Mutating a nanobody against an Aspergillus ABM domain-containing protein

The starting design is a nanobody with this sequence: QVQLQESGGGLVQAGGSLRLSCAASGSDVRVLRMGWYRQAPGKEREFVATIISIFFAKYADSVKGRFTISRDNAKNTVYLQMNSLKPEDTAVYYCAVKGRRREDGGESTYYWGQGTQVTVSS

It sits against an ABM domain-containing protein from Aspergillus: MAEIHLIATLRPAPGKAAEVHPSHFLPRFALRRSLFTDLQLRQILCETAENVEQLEPSCLTFLLTECRRPDDTIEFKVIERWASQEALEQHQHKSWLRTMYTAFDERDLLAGPEEIEMLKVISGFTTR

The two are predicted to dock like this:
Amino acid sequence: MAEIHLIATLRPAPGKAAEVHPSHFLPRFALRRSLFTDLQLRQILCETAENVEQLEPSCLTFLLTECRRPDDTIEFKVIERWASQEALEQHQHKSWLRTMYTAFDERDLLAGPEEIEMLKVISGFTTR
Amino acid sequence: QVQLQESGGGLVQAGGSLRLSCAASGSDVRVLRMGWYRQAPGKEREFVATIISIFFAKYADSVKGRFTISRDNAKNTVYLQMNSLKPEDTAVYYCAVKGRRREDGGESTYYWGQGTQVTVSS
Repeated sequence: MAEIHLIATLRPAPGKAAEVHPSHFLPRFALRRSLFTDLQLRQILCETAENVEQLEPSCLTFLLTECRRPDDTIEFKVIERWASQEALEQHQHKSWLRTMYTAFDERDLLAGPEEIEMLKVISGFTTR
Repeated sequence: QVQLQESGGGLVQAGGSLRLSCAASGSDVRVLRMGWYRQAPGKEREFVATIISIFFAKYADSVKGRFTISRDNAKNTVYLQMNSLKPEDTAVYYCAVKGRRREDGGESTYYWGQGTQVTVSS
């Protein structure tokens, strides 16, 4: 079976003037709104990465990374390697992924849609 | 503001297929959720399908397994592939996109297209 390589790019929406505090994504404590959409997005992505690490053994690599763009905004990239197409498809149906996308939409956390780039490996290695 | 233009409607025999397209344009086209609704004569507008990411879509029960929603983020375009069409799918199909929340904390605005007619004859 061929491994699947992809990069997901997520760009935080601009902060909202009506938000009061940074918050984390726990139901009983999620009554506050935040001016820092990048912090909220980071928290949710970290929670997703933890679930993938603990519960999806067919995910071979899941690296949440960030970079600063020339316009001084933060961009997140998730570098992913899956054991097979079937593994990636099973991931897409996980409840925590549905929860993640619902939060992005309800909280208006993204500046635009998530970008997914499927990659064909030409050369290189992952582990020595 | 966001402008939406639907295309791809028409007349088709029952069991046939059509593909609808909706291109979004405007100065504020950074939309997360795009979707399709339909309105048959004498009925209220009803939900058909929505897509939040290329991996996450939801469908009305009446179209599951027959319709597929997809998106091309580079073109800001959403598609609805309609297979195994039935006379009861006859309706005007509307594209909808959810805009960003307003800076004052108000609710997001939905933008609607003009609609495209789909007619399925038996």

All structures and outcomes here are computed predictions, untested by experiment. Residues are numbered sequentially along each chain, not by an antibody scheme.

The binder's CDR2 lays Ser53, Ile54, Phe55 and Phe56 across target Gln92, Arg98, Tyr101 and Ile116. Arg33 in CDR1 and Lys98 in CDR3 form salt bridges with target Asp105, while framework Arg71 and Asn73 rest on target Pro113. Each step mutates the template, meaning the best binder design so far.

Problem: Arg30 to Tyr in CDR1 comes with Arg100 to Asp in CDR3. Arg30 grazes target Ala111 and Gly112, and Arg100 grazes target Pro14 and Asp108. Is the variant predicted to bind less well than the template?

Solution: Yes, less well. It has no reliable placement on the target. An aspartate near target Asp108 may be repelled, though either mutation could be responsible.

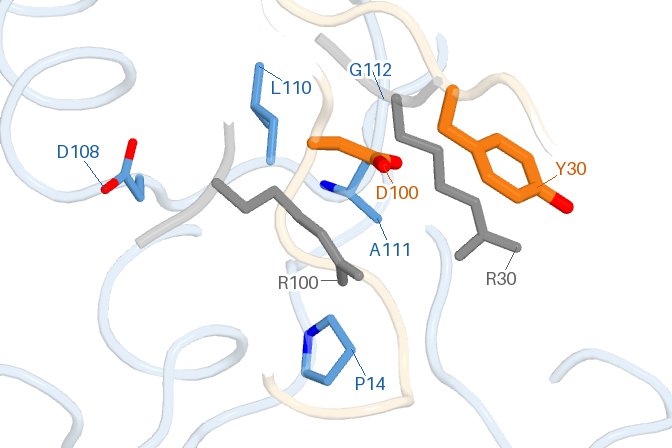
Arg30 to Tyr and Arg100 to Asp, with old side chains gray, new ones orange, and target residues including Pro14, Asp108 and Ala111 blue. Only one of the repeated predictions is pictured each time, with dashes for its possible hydrogen bonds; the text counts only contacts that most of the models share.

Problem: This step combines Leu32 to Ile, Ser53 to Ala and Phe56 to Tyr. Leu32 in CDR1 lies against target Phe104 and Asp105, Ser53 against target Tyr101, and Phe56 against target Arg98 and Tyr101. Is binding expected to improve, weaken or hold?

Solution: It likely weakens, so the template stays. The modelled complex is too uncertain to show which of these conservative changes matters.

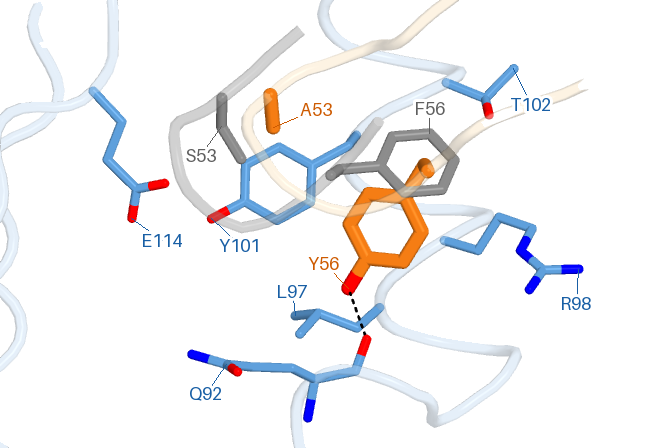
Phe56 to Tyr and Ser53 to Ala, with target Arg98, Tyr101 and Glu114.

Problem: Glu107 in CDR3 has no lasting contact with the target. If Glu107 to Arg goes into the binder, is the complex more or less stable?

Solution: It is predicted to be far more stable, and the variant becomes the template. Arg107 only brushes target Asp108, but the binder shifts. Its Arg30 and Leu32 settle on target Gly112, and Ser53 hydrogen-bonds to target Glu114, while binder Asn73 and Arg101 lose some packing. Reversing the charge plausibly suits the acidic stretch around target Asp108.

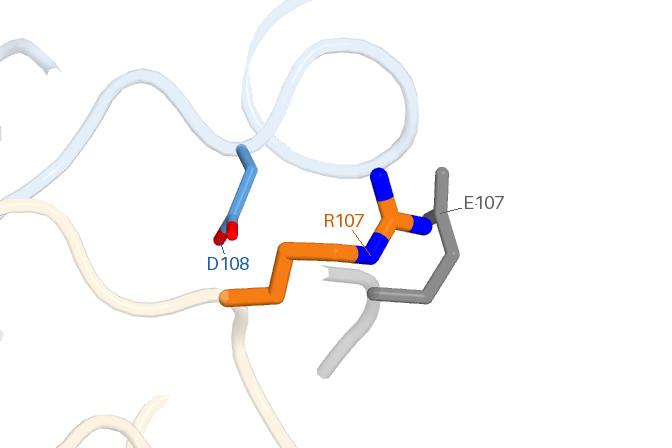
Glu107 to Arg beside target Asp108, with the old binder laid onto the new pose.

Problem: Lys98 to Thr is paired with Arg107 to Lys. Binder Lys98 holds target Asp105 by a salt bridge and a hydrogen bond to its backbone, while Arg107 skims target Asp108. Does the variant bind less well in the prediction?

Solution: Yes, far less well, and no convincing pose emerges. Threonine is short and neutral, so losing the salt bridge is a likely cause, though the lysine may contribute.

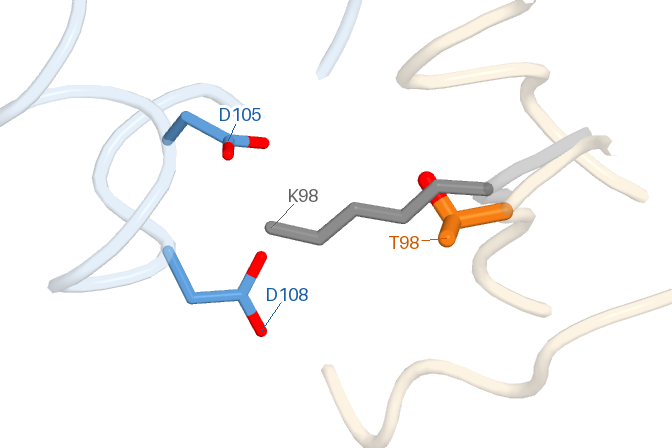
Lys98 to Thr near target Asp105 and Asp108, with the variant laid onto the earlier design's pose.

Problem: Arg30 to Glu, Arg33 to Pro and Phe55 to Met arrive together. Arg30 rests on target Gly112, Arg33 pairs with target Asp105, and Phe55 contacts target Gln92 and Ile116. Does this improve, impair or maintain predicted binding?

Solution: It impairs it greatly, leaving no trustworthy placement. Proline cannot keep the salt bridge and may distort the backbone, but its effect cannot be separated from the others.

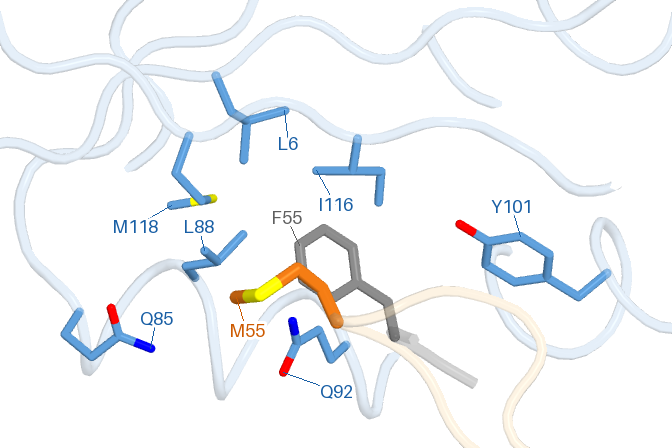
Phe55 to Met among target Leu6, Leu88, Gln92, Tyr101 and Ile116.

Problem: The mutations are Phe56 to Ile, Lys98 to Arg and Arg100 to Ala. Phe56 lies on target Arg98 and Tyr101, and binder Lys98 grips target Asp105. Arg100 now forms a salt bridge with target Asp108, hydrogen-bonds to the target backbone there and at Leu110, and touches Ala111. Is the complex more or less stable?

Solution: Far less stable, as modelled, with the pose unresolved. Losing both an aromatic ring and the polar contacts of Arg100 could explain it.

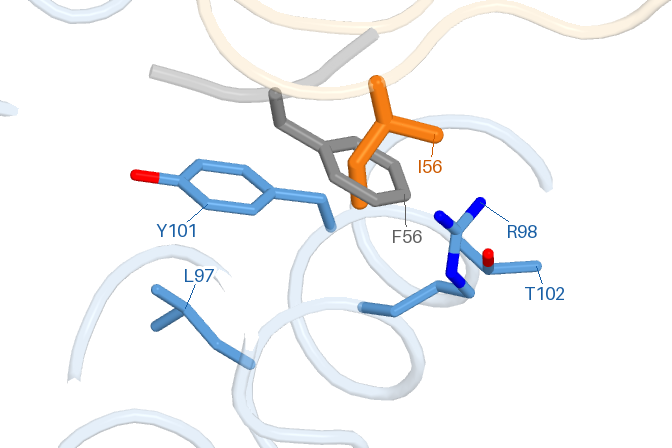
Phe56 to Ile with target Leu97, Arg98, Tyr101 and Thr102.

Problem: Binder Leu32 now sits against target Gly112. Is the Leu32 to Phe variant expected to bind less well than the template?

Solution: Yes, far less well. The binder cannot be placed with confidence. The rigid ring may fit poorly against this target loop.

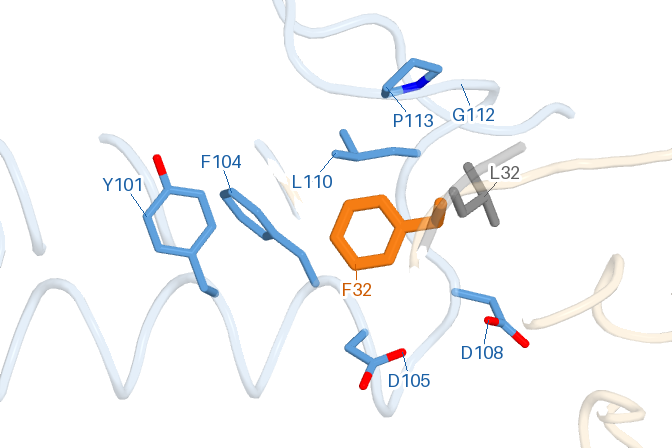
Leu32 to Phe with target Phe104, Asp105, Leu110 and Gly112.

Problem: Binder Phe55 leans on target Gln92 and Ile116. Does Phe55 to Ile improve, impair or maintain binding?

Solution: Predicted binding falls sharply. Ile55 touches target Gln92 and Tyr101, the binder shifts, and both Ile54 and Ile55 are left without packing against target Ile116. A shorter, branched side chain probably cannot fill the ring's space.

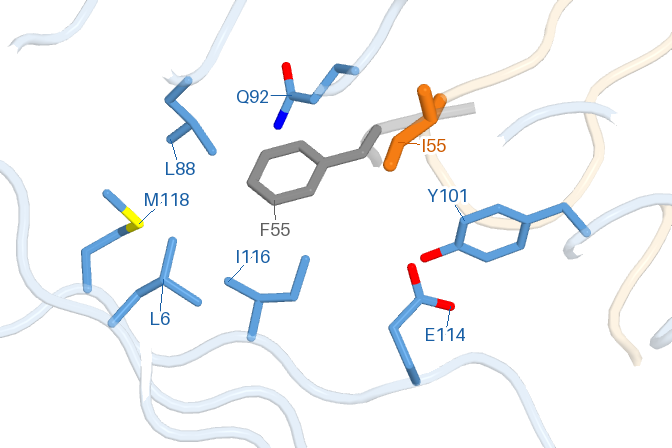
Phe55 to Ile amid target Leu6, Gln92, Tyr101 and Ile116.

Problem: Phe55 to Tyr comes with Gly105 to Ser. Phe55 meets target Gln92 and Ile116, while Gly105 in CDR3 grazes target Pro14 and Gly15. Does the complex gain or lose stability?

Solution: It is predicted to lose stability. In a shifted pose, Tyr55 trades target Ile116 for Tyr101, and Ser105 makes no persistent contact. The added hydroxyl on the ring may suit this largely nonpolar site poorly, although losing glycine's flexibility could also matter.

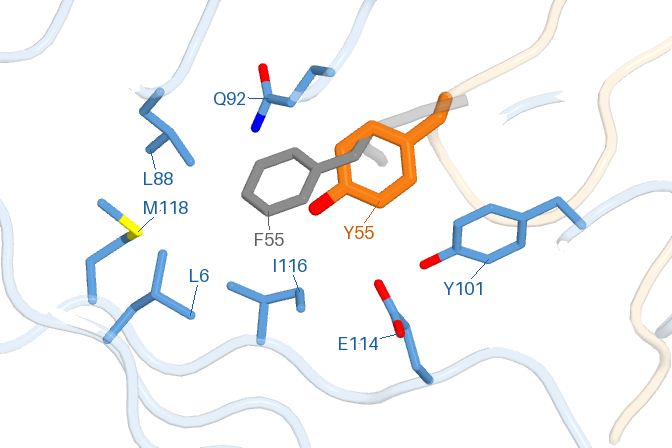
Phe55 to Tyr with target Leu88, Gln92, Tyr101 and Ile116.

Problem: Ser53 to Asn is joined by Glu103 to Lys. Ser53 touches target Tyr101 and hydrogen-bonds to target Glu114, whereas Glu103 in CDR3 has no regular partner. Is computed binding weaker than the template's?

Solution: Yes, much weaker, with no dependable pose. Asparagine may be too large for serine's niche, but the charge reversal is not ruled out.

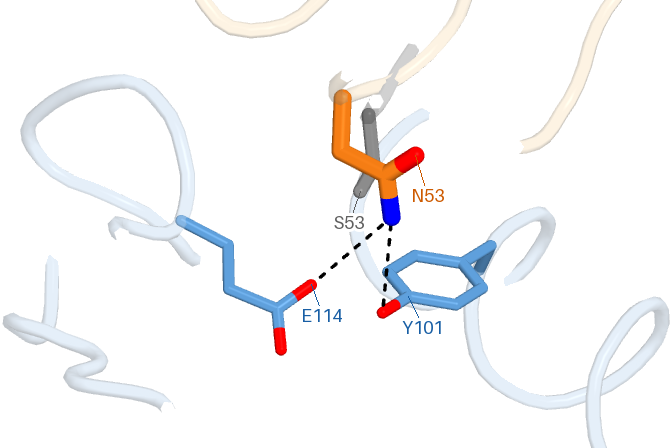
Ser53 to Asn beside target Tyr101 and Glu114.

Problem: This step makes Ile54 to Leu, Phe55 to Leu and Arg107 to Lys. Ile54 and Phe55 share target Ile116, Phe55 also meets target Gln92, and Arg107 brushes target Asp108. Is binding expected to improve, weaken or hold?

Solution: It likely weakens. The binder moves, Leu54 and Lys107 find no steady partners, and Leu55 keeps only target Gln92. Lost hydrophobic contact with target Ile116 may outweigh a new salt bridge from binder Arg30 to target Glu115.

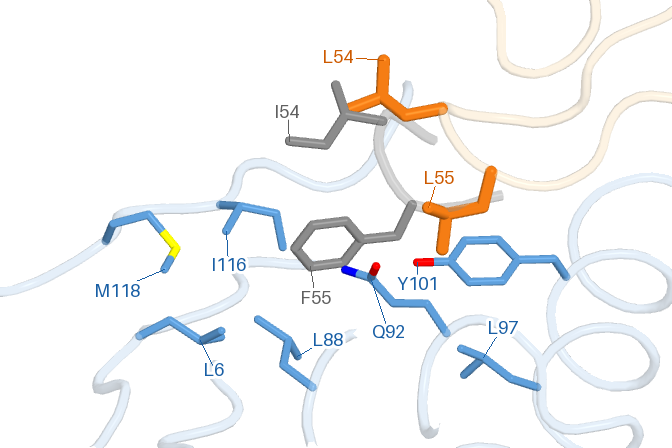
Phe55 to Leu and Ile54 to Leu, with target Gln92, Tyr101 and Ile116.

Problem: Asp28 to Ser and Val31 to Ile in CDR1 accompany Ala57 to Thr in CDR2. Of the old residues only Val31 reaches the target, lightly, at Pro113. Is the complex more or less stable?

Solution: More stable by prediction, and all three mutations enter the template. The Thr57 backbone hydrogen-bonds to target Arg98, Ile31 still skims target Pro113, and Ser28 stays unengaged. Binder Ile52 exchanges target Asp105 for Tyr101, and the Ser53 hydrogen bond moves from target Glu114 to Tyr101. A better-seated CDR2 may explain the gain, though no single mutation can claim it.

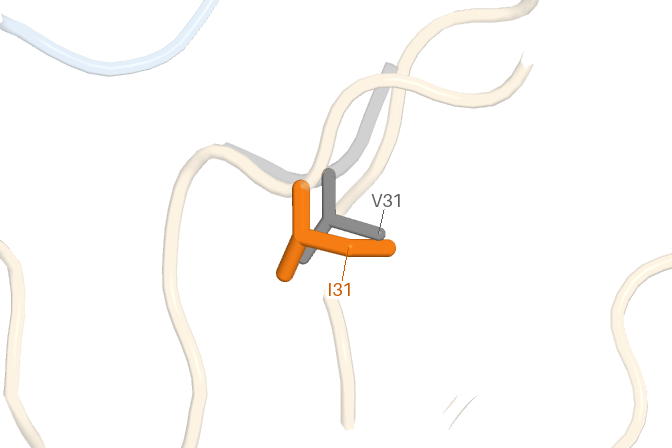
Val31 to Ile, with no target residue close enough to be drawn.

Problem: Ile52 to Met in CDR2 comes with Gly99 to Ala in CDR3. Ile52 rests on target Tyr101, and Gly99 has no consistent contact. Is the variant predicted to bind less well?

Solution: No, it is predicted to bind better and becomes the template. Met52 spans target Tyr101 and Asp105, while Ala99 remains unengaged. Ser53 regains target Glu114, the Ile54 backbone hydrogen-bonds to target Gln92, and Phe55 reaches target Leu6, though Arg100 loses its bond to the target Asp108 backbone. Flexible methionine may fit more snugly, or alanine may steady CDR3.

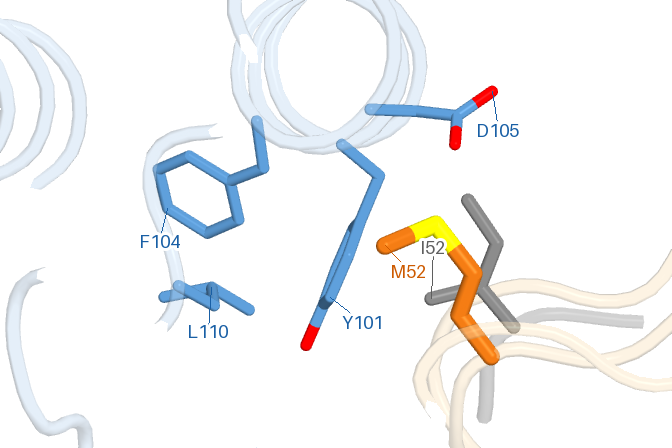
Ile52 to Met with target Tyr101, Phe104, Asp105 and Leu110.

Problem: In this template, binder Leu32 contacts target Leu110 and Gly112. Does Leu32 to Phe improve, impair or maintain binding here?

Solution: It greatly impairs predicted binding. Phe32 keeps both partners and adds target Ala111, so the contacts alone do not explain the loss. The ring may again be too bulky.

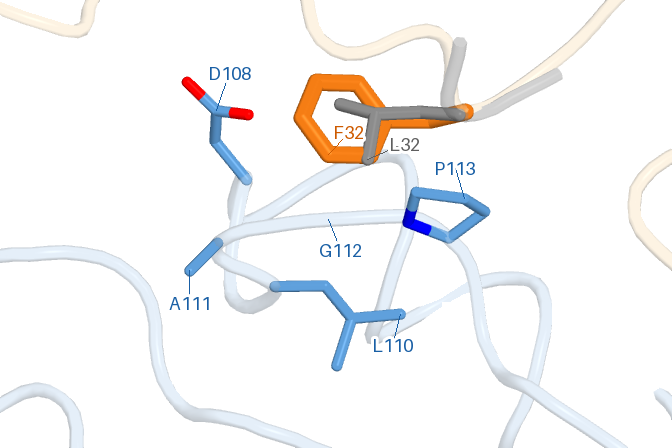
Leu32 to Phe beside target Leu110, Ala111 and Gly112.

Problem: Binder Phe55 now nestles among target Leu6, Leu88, Gln92, Tyr101 and Ile116. With Phe55 to Val, is the complex more or less stable?

Solution: Far less stable, as computed. Val55 retains only target Gln92 and Ile116, and binder Ser53 loses its hydrogen bonds to the target. Valine probably leaves the pocket underfilled.

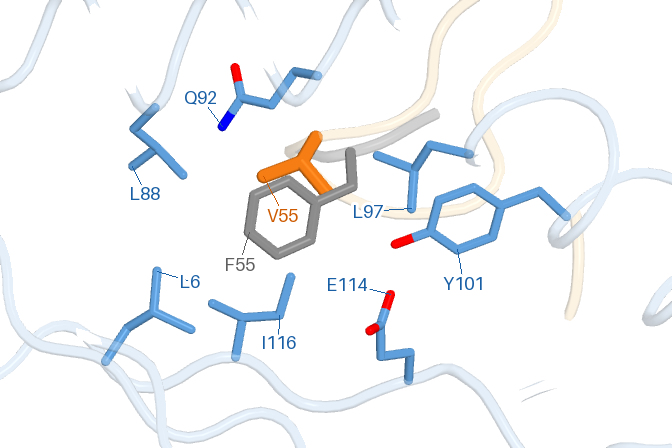
Phe55 to Val among target Leu6, Leu88, Gln92, Tyr101 and Ile116.

The best design overall, predicted to bind far better than the start, carries Asp28 to Ser, Val31 to Ile, Ile52 to Met, Ala57 to Thr, Gly99 to Ala and Glu107 to Arg: QVQLQESGGGLVQAGGSLRLSCAASGSSVRILRMGWYRQAPGKEREFVATIMSIFFTKYADSVKGRFTISRDNAKNTVYLQMNSLKPEDTAVYYCAVKARRREDGGRSTYYWGQGTQVTVSS

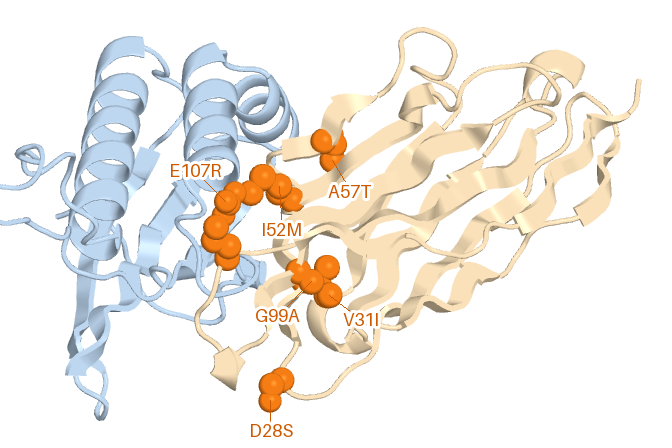
The whole final complex, with the target pale blue, the binder pale orange and side chains that differ from the start as orange spheres.

The predictions favor a hydrophobic CDR2, with Phe55 filling the pocket lined by target Leu6, Leu88, Tyr101 and Ile116, flanked by Met52, a small polar Ser53, Ile54 and Phe56. They also favor positive charge facing the target's acidic stretch: binder Arg33 and Lys98 at Asp105, and binder Arg100 and Arg107 at or near Asp108. Single mutations argue against glutamate at binder position 107, phenylalanine in place of Leu32, and small branched side chains in place of Phe55. The other preferences rest on contacts and combined mutations, and are less certain.